Binder edits against a DinB-like protein

The target was a DinB-like domain-containing protein from Paenibacillaceae.

Target sequence: MNNTNSSAASIQLYQNTFIKIREAVDTLTDEQLQWKPAPGKWSVTEVVTHLVDSNLVNSYRIRQLLSESRPELMPYAHDQWVFHQQTNSTPMEELLLIYEAITRYNALLLSRIDDNAWDKLGWEESHSYTLRHIIEVFVAGHVDIHMAQIERIKSAYREEGIS

Starting minibinder sequence: MEELLARLREYLISVGELTEADRPYFDFFVHFMLGSKGAPFPSSQESDDMTLEDAVALYRRFKDVSPRSGIIEMLAAL

Predicted starting complex, target first:
């Protein structure tokens, strides 16, 4: 069975982002999760915080595309959001619960819309993006970038020989 | 970011993935990555860690999601 390019495949891709994040982090100790590879670089916990923020922003964007006639996709200050949340000591379990909850809430919504709704547009000035872009690129592609980043942080931690 | 996108362009040419037919998708992707006030996709500090391999994978996904007719219509409207 091929679910590529269908609404069911897109929803599954979205739901799989939670699984990817959980599997990347679920064996790490608090020390590993909180370790920052350099001043000004994110820990694993801060990367996951950013992914929760992204899921939240894109949750809002999903509703904009479905409900508004020419919604504007606004940028957000993602680095400043992470910095001002001061989340490095937040239990990873709490971040994963929040990410999963947002994902489930949105997956329920996405399962109810018509296939043609996946072509609805949001705008950044003169450029437009579809709901499919939001799910498959802004969310899923973005998660893949950060999974690679997390693996680099994990490798750097092992190279430092810390505990 | 602009250096990474230049490396991406060179790589895509080298593997035959930036033909004349591909050019509108690549230009759209460059806009997606750079944006006017900051991309809808996160950019500055995250892009410091982004590798060429990451950029290639993201571009291919972006291109697959962007139907040719939608890109042509958007460019024609500009």
């Amino acid at each position: 069975m091929n679910n590529t390019n269908s609404s069911a495949a897109s929803i599954q891709l979205y739901q799989n982002t939670f699984i990817k994040i959980r599997e990347a982090v679920d064996t790490l100790t608090d020390e590993q999760l909180q370790w920052k590879p350099a001043p000004g670089k994110w820990s694993v916990t801060e990367v996951v915080t950013h992914l929760v923020d992204s899921n939240l922003v894109n949750s809002y964007r999903i509703r904009q595309l479905l409900s508004e006639s020419r919604p504007e996709l606004m940028p957000y200050a993602h680095d400043q959001w992470v910095f001002h949340q001061q989340t490095n000591s937040t239990p990873m379990e709490e971040l994963l619960l929040i990410y999963e909850a947002i994902t489930r809430y949105n997956a329920l919504l996405l399962s109810r819309i018509d296939d043609n709704a996946w072509d609805k547009l949001g705008w950044e000035e003169s450029h437009s993006y579809t709901l499919r872009h939001i799910i498959e690129v802004f969310v899923a592609g973005h998660v893949d970038i950060h999974m690679a980043q997390i693996e680099r942080i994990k490798s750097a931690y092992r190279e430092e020989g810390i505990s | 970011m602009e250096e990474l996108l230049a490396r991406l362009r060179e790589y895509l040419i080298s593997v035959g993935e930036l033909t004349e037919a591909d050019r509108p998708y690549f230009d759209f992707f460059v806009h997606f990555m750079l944006g006017s006030k900051g991309a809808p996709f996160p950019s500055s500090q995250e892009s410091d860690d982004m590798t060429l391999e990451d950029a290639v994978a993201l571009y291919r996904r972006f291109k697959d999601v962007s139907p040719r007719s939608g890109i042509i219509e958007m460019l024609a409207a500009l």

All structures were computed, and each change in binding reflects a model's assessment of the variant's interface rather than a measurement.

Pro42Leu was predicted to weaken binding relative to the starting design, which served as the baseline. This loop proline had nestled against target His50, Tyr76, His78 and His142, whereas leucine only grazed the last two. Binder Pro40 also lost contacts, suggesting that the rigid proline ring had helped shape this loop. The edit was dropped.

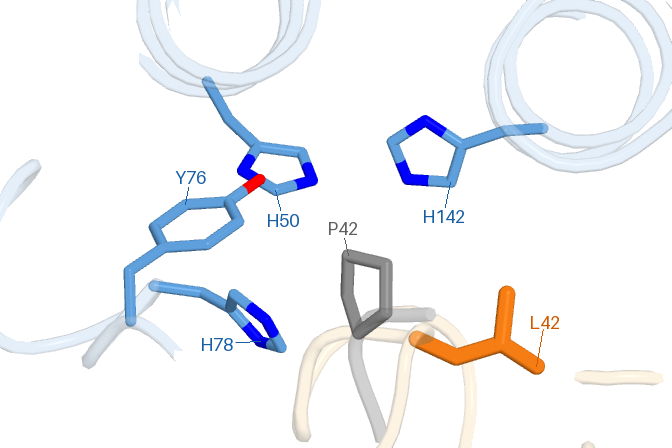
Pro42Leu near target His50, Tyr76, His78 and His142, with the old side chain gray, the new one orange and target residues blue. Throughout, dashed lines are the polar contacts of just the one model drawn; some don't hold up in repeat predictions, and the text doesn't count them.

With Gln45Val, in helix 3, predicted binding was greatly reduced. The glutamine had hydrogen-bonded to target Asp79 through its backbone, which valine could in principle also do. The variant could not be placed reliably, so the cause remained unclear, and the baseline stood.

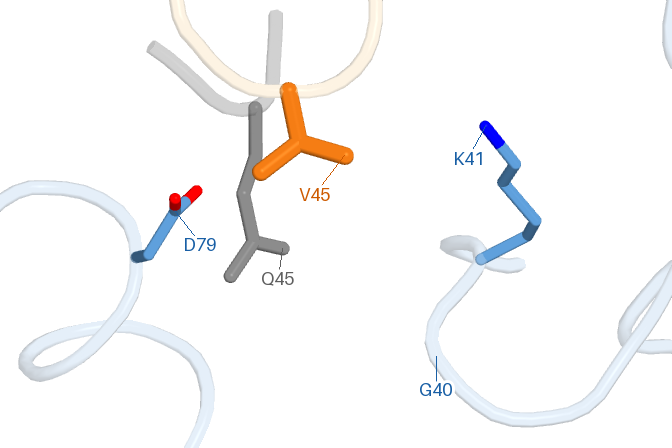
Gln45Val beside target Gly40, Lys41 and Asp79.

Glu46Asp scored far below the baseline and was discarded. In helix 3, the glutamate had hydrogen-bonded to target His50 and rested against His146. Aspartate keeps the charge but is one carbon shorter, so reach may have mattered, although no dependable pose emerged to show it.

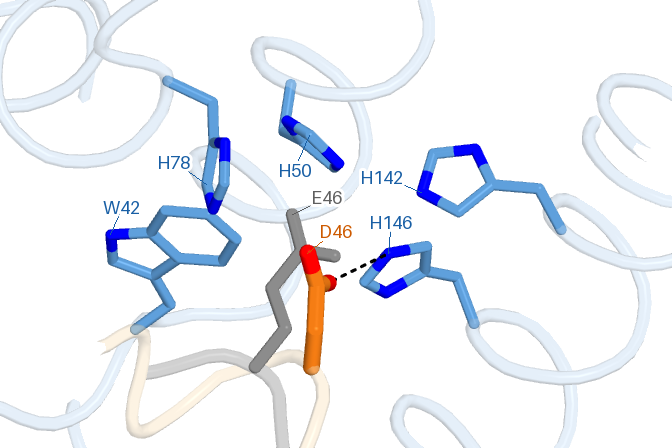
Glu46Asp with target Trp42, His50, His78, His142 and His146.

Ser14Ala/Leu58Asn/Met74Arg was predicted to diminish binding sharply. Leu58, in helix 4, had covered target Gly141 and Ile145, while the polar asparagine met only Ile145. Position 14 had no lasting target contact, and position 74 merely brushed the target. Lost nonpolar packing was a plausible but unisolated cause, and none of the edits was kept.

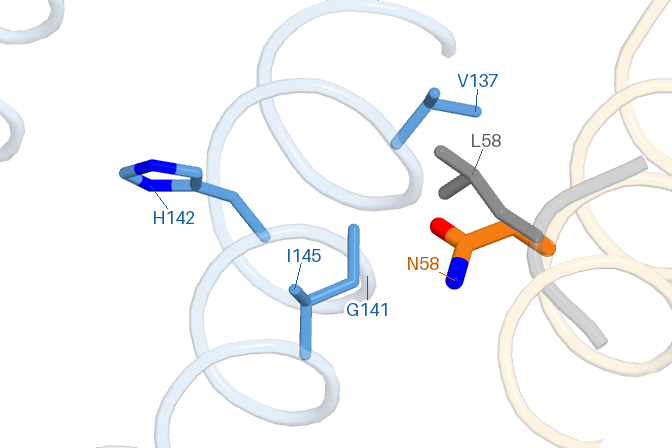
Leu58Asn with target Val137, Gly141, His142 and Ile145.

The Ser36Val design was predicted to bind much more weakly and was set aside. The loop serine had hydrogen-bonded to target Glu124 and Glu125, but valine scarcely reached Glu124. A hydroxyl probably suited this acidic patch better than a branched hydrocarbon.

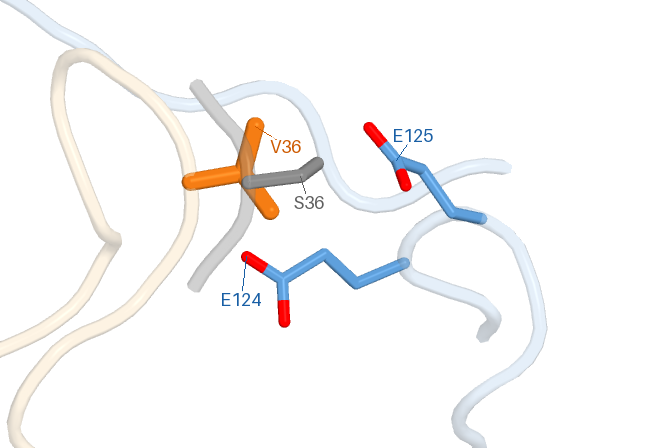
Ser36Val beside target Glu124 and Glu125.

Gln45His also scored far below the baseline, which stayed in place. Histidine, though polar, gave no trustworthy pose. The original backbone bond to target Asp79 again offered no explanation for the preference for glutamine.

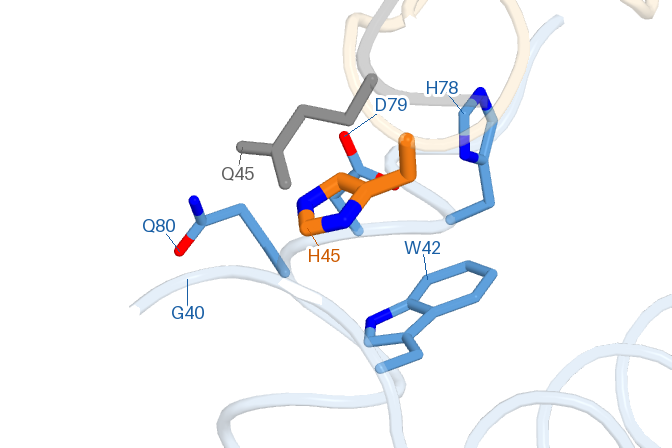
Gln45His, laid onto the earlier design's pose, with target Gly40, Trp42, His78, Asp79 and Gln80.

Phe28Leu/Phe41Arg/Leu78Gln was predicted to strengthen binding and became the baseline. In helix 2, leucine preserved the packing against target His127 and Tyr129. Binder Arg41 gave up the loop phenylalanine's contacts with target His142 and Ile145 but kept Phe138 and formed a salt bridge with Glu124, despite lying near the target's positive Arg61. Binder Gln78 only skimmed target Ser126, where leucine had packed.

Elsewhere, binder Phe32 gained a backbone hydrogen bond to target Tyr129, and binder Pro42 lost its contact with target His50. The salt bridge may have helped, but no edit could be credited alone.

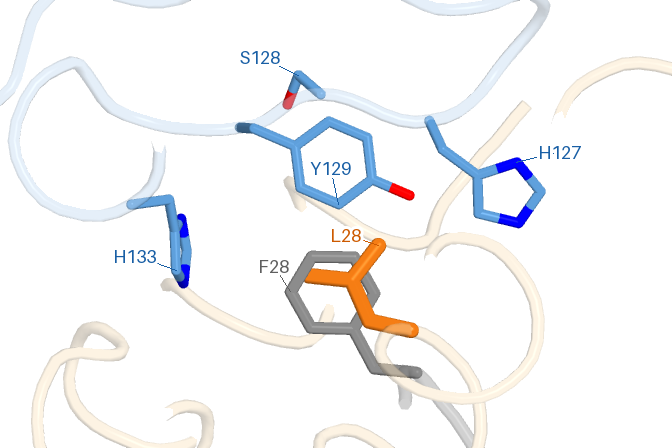
Phe28Leu with target His127, Ser128, Tyr129 and His133.

For Phe32Ile/Lys37Arg/Ser66Ala, predicted binding was far below that of the new baseline. Phe32, in helix 2, had lain against target Tyr129, Val137 and Phe138. In the binder's loops, Ser66 had hydrogen-bonded to target His133, and Lys37 had hardly met Glu125. The edits removed an aromatic ring and a hydroxyl together, and the uncertain pose could not separate their effects. They were not retained.

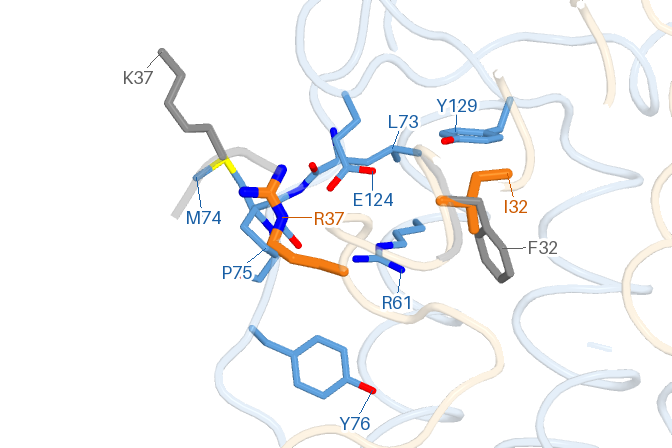
Lys37Arg and Phe32Ile, laid onto the earlier design's pose, with target Arg61, Leu73, Met74, Pro75, Tyr76, Glu124 and Tyr129.

Arg41Lys/Asp54Thr/Arg61His was predicted to weaken binding greatly and was dropped. All three binder residues had formed salt bridges, Arg41 with target Glu124, Asp54 with Arg152 and Arg61 with Asp144. Lysine retains a charge, but threonine has none and histidine is usually neutral. Lost charge pairing may have contributed, though the variant had no reliable placement.

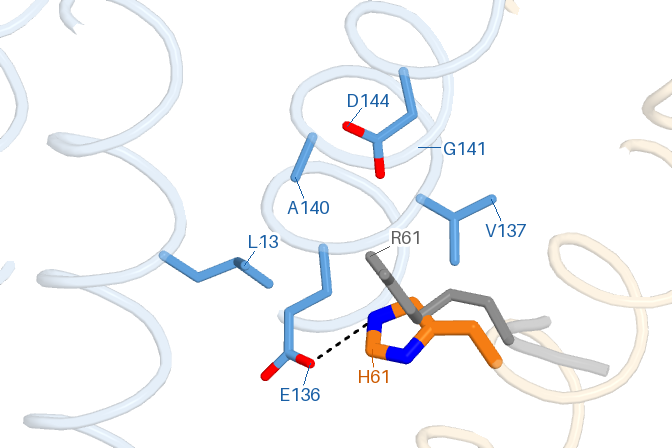
Arg61His with target Leu13, Glu136, Val137, Ala140, Gly141 and Asp144.

Phe32His/Glu46Ser/Phe62Tyr scored far below the baseline, which was kept. The binder shifted on the target. His32 held on to target Tyr129 but lost Val137 and Phe138, and the short Ser46 bonded to target Trp42 instead of the glutamate's partners, His142 and His146. In helix 4, Tyr62 exchanged target Tyr129 for Phe138. More polar rings may have suited this hydrophobic patch poorly, but the three effects were entangled.

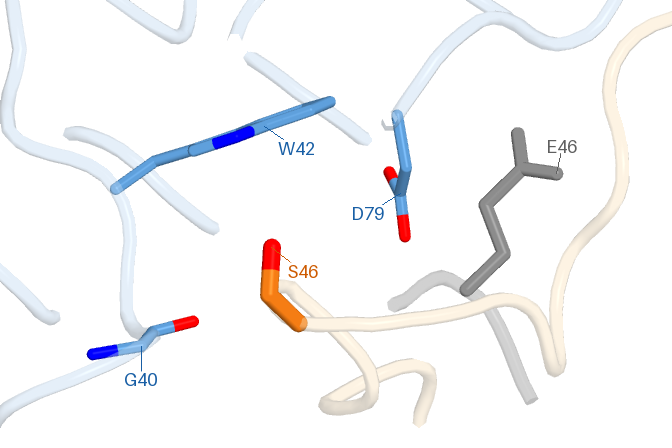
Glu46Ser, with the old binder laid onto the new pose, near target Gly40, Trp42 and Asp79.

Ser66Leu was predicted to diminish binding substantially and was not adopted. Leucine packed against target His133 but could not replace the serine's hydrogen bond. Binder Leu75 also lost its backbone pairing with target Ser128, so the disturbance appeared to spread.

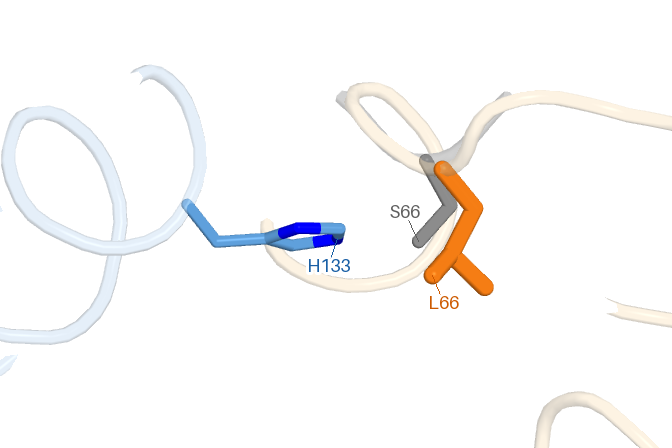
Ser66Leu beside target His133.

Ser66Ala alone likewise left predicted binding greatly reduced, and serine stayed. Alanine made only glancing contact with target His133, and the same backbone pairing disappeared. Since small and large nonpolar replacements fared alike, the missing hydroxyl was a likelier cause than crowding.

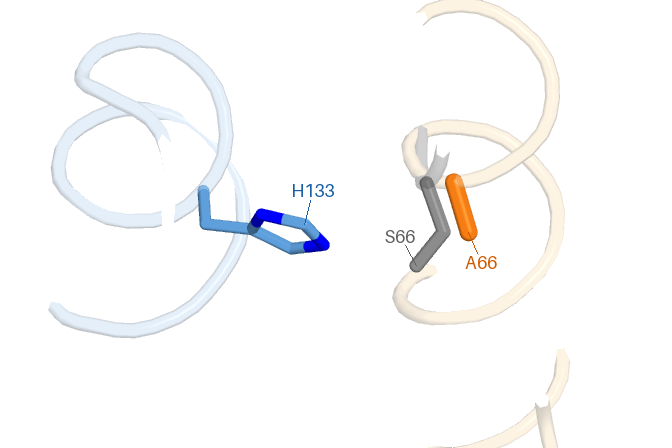
Ser66Ala beside target His133.

With Arg61Gln/Val65Ala/Ala77Ser, predicted binding was essentially unchanged. In helix 4, glutamine replaced the salt bridge to target Asp144 with a hydrogen bond, and alanine kept the valine's contacts with target Arg132, His133 and Glu136. Loop position 77 remained peripheral. A charge at binder position 61 thus seemed dispensable in this combination, but the baseline was not replaced.

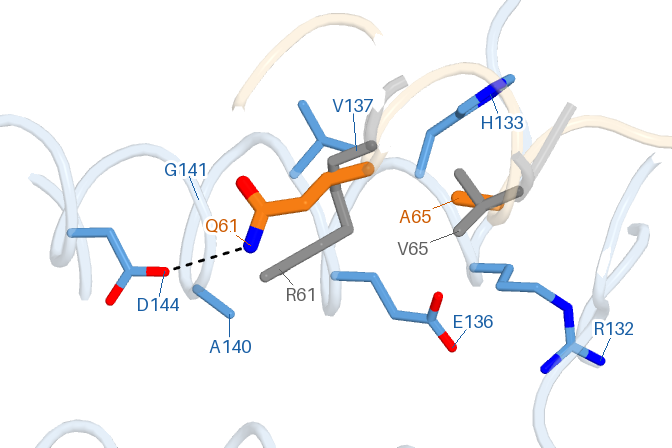
Val65Ala and Arg61Gln with target Arg132, His133, Glu136, Val137, Ala140, Gly141 and Asp144.

Phe32Ile on its own was predicted to bind much more weakly and was discarded. Isoleucine still met target Tyr129 and Phe138, but the Val137 contact and the backbone bond to Tyr129 vanished. Binder His31 and Phe62 also lost Tyr129. Together with the earlier histidine variant, this suggested that the site needed a ring both broad and nonpolar.

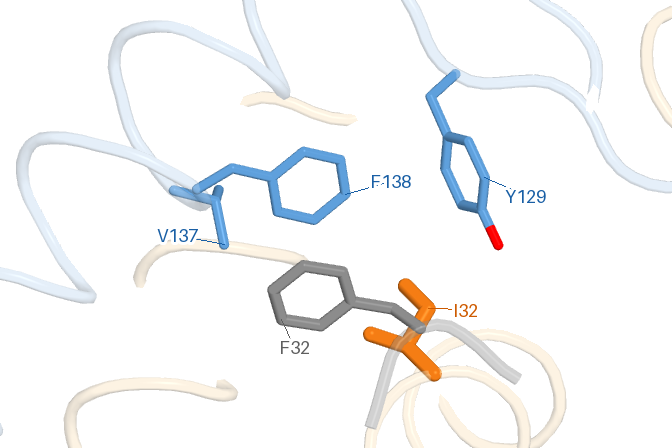
Phe32Ile with target Tyr129, Val137 and Phe138.

Gln45Asp scored below the baseline and was dropped. In this baseline, the glutamine lay against target Trp42 and hydrogen-bonded to the backbone of Gly40 and Trp42. Aspartate, shorter and unable to donate such bonds, only brushed target Lys41. A long, flexible amide probably fitted best, consistent with the valine and histidine results.

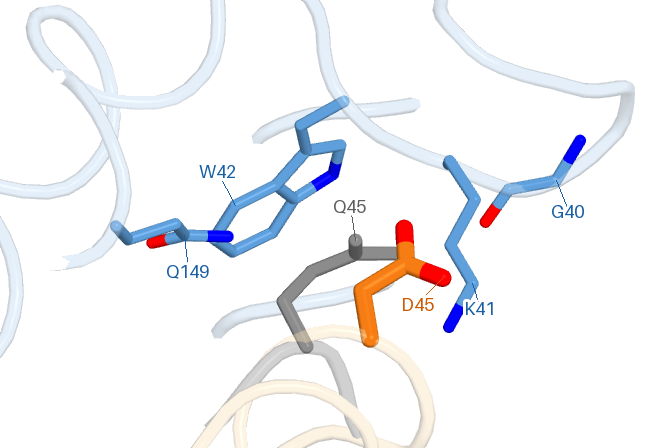
Gln45Asp with target Gly40, Lys41, Trp42 and Gln149.

Pro42Leu, made now on the triple-edit baseline, was predicted to boost binding and was carried forward. Here proline and leucine alike only grazed target His78, so the packing sacrificed in the starting design was no longer at stake. Binder Pro40 gained a backbone bond to target His78, and binder Met74 gained packing on target Leu121 and backbone pairing with Ser128, while a few other contacts lapsed. The benefit was probably indirect, since leucine added no contact itself.

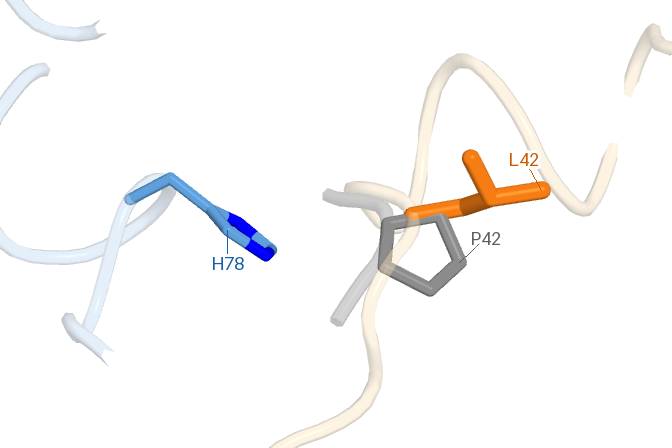
Pro42Leu beside target His78.

Phe62Asn was predicted to weaken binding severely against this updated baseline and was not kept. The helix 4 phenylalanine had spanned target Tyr129, His133 and Val137, whereas asparagine reached only Val137. A small polar side chain apparently could not cover that surface.

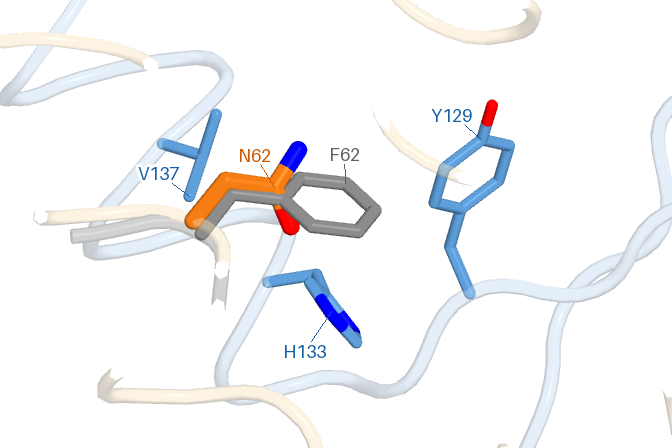
Phe62Asn with target Tyr129, His133 and Val137.

The best design overall carried Phe28Leu/Phe41Arg/Pro42Leu/Leu78Gln. It was predicted to bind far more tightly than the starting design, with a confidently modelled interface.

Final sequence: MEELLARLREYLISVGELTEADRPYFDLFVHFMLGSKGAPRLSSQESDDMTLEDAVALYRRFKDVSPRSGIIEMLAAQ

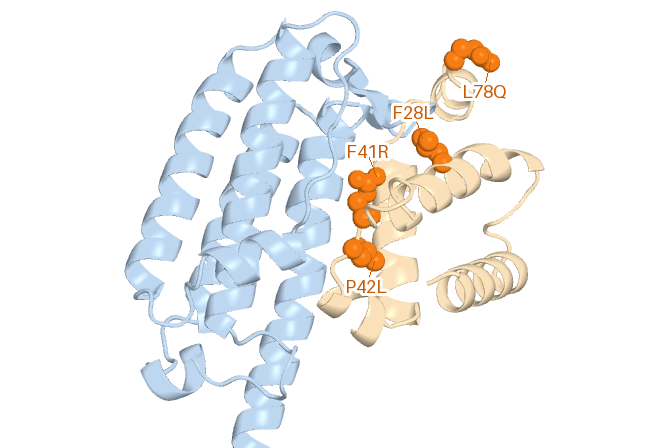
The final complex, with the target pale blue, the binder pale orange and side chains that differ from the start as orange spheres.

The predictions favored a binder that covered the target patch around Tyr129, Val137 and Phe138 with phenylalanines at positions 32 and 62, while leucine sufficed at 28. Around this core they favored specific polar groups: Ser66 for target His133, Gln45 for the backbone of target Gly40 and Trp42, and a full-length Glu46 for target His142 and His146. Binder Ser36, by target Glu124 and Glu125, was preferred over valine in the starting design. Binder Arg41 opposite target Glu124 and binder Leu58 over target Gly141 were supported only by combined edits.

Binder positions 61, 65 and 77 tolerated one joint change, and leucine at 42 was favored only once proline's packing there had gone. The changes to avoid, by these predictions, were smaller or more polar replacements for the two core phenylalanines, nonpolar replacements for the hydrogen-bonding serines, and shorter or stiffer side chains at 45 and 46.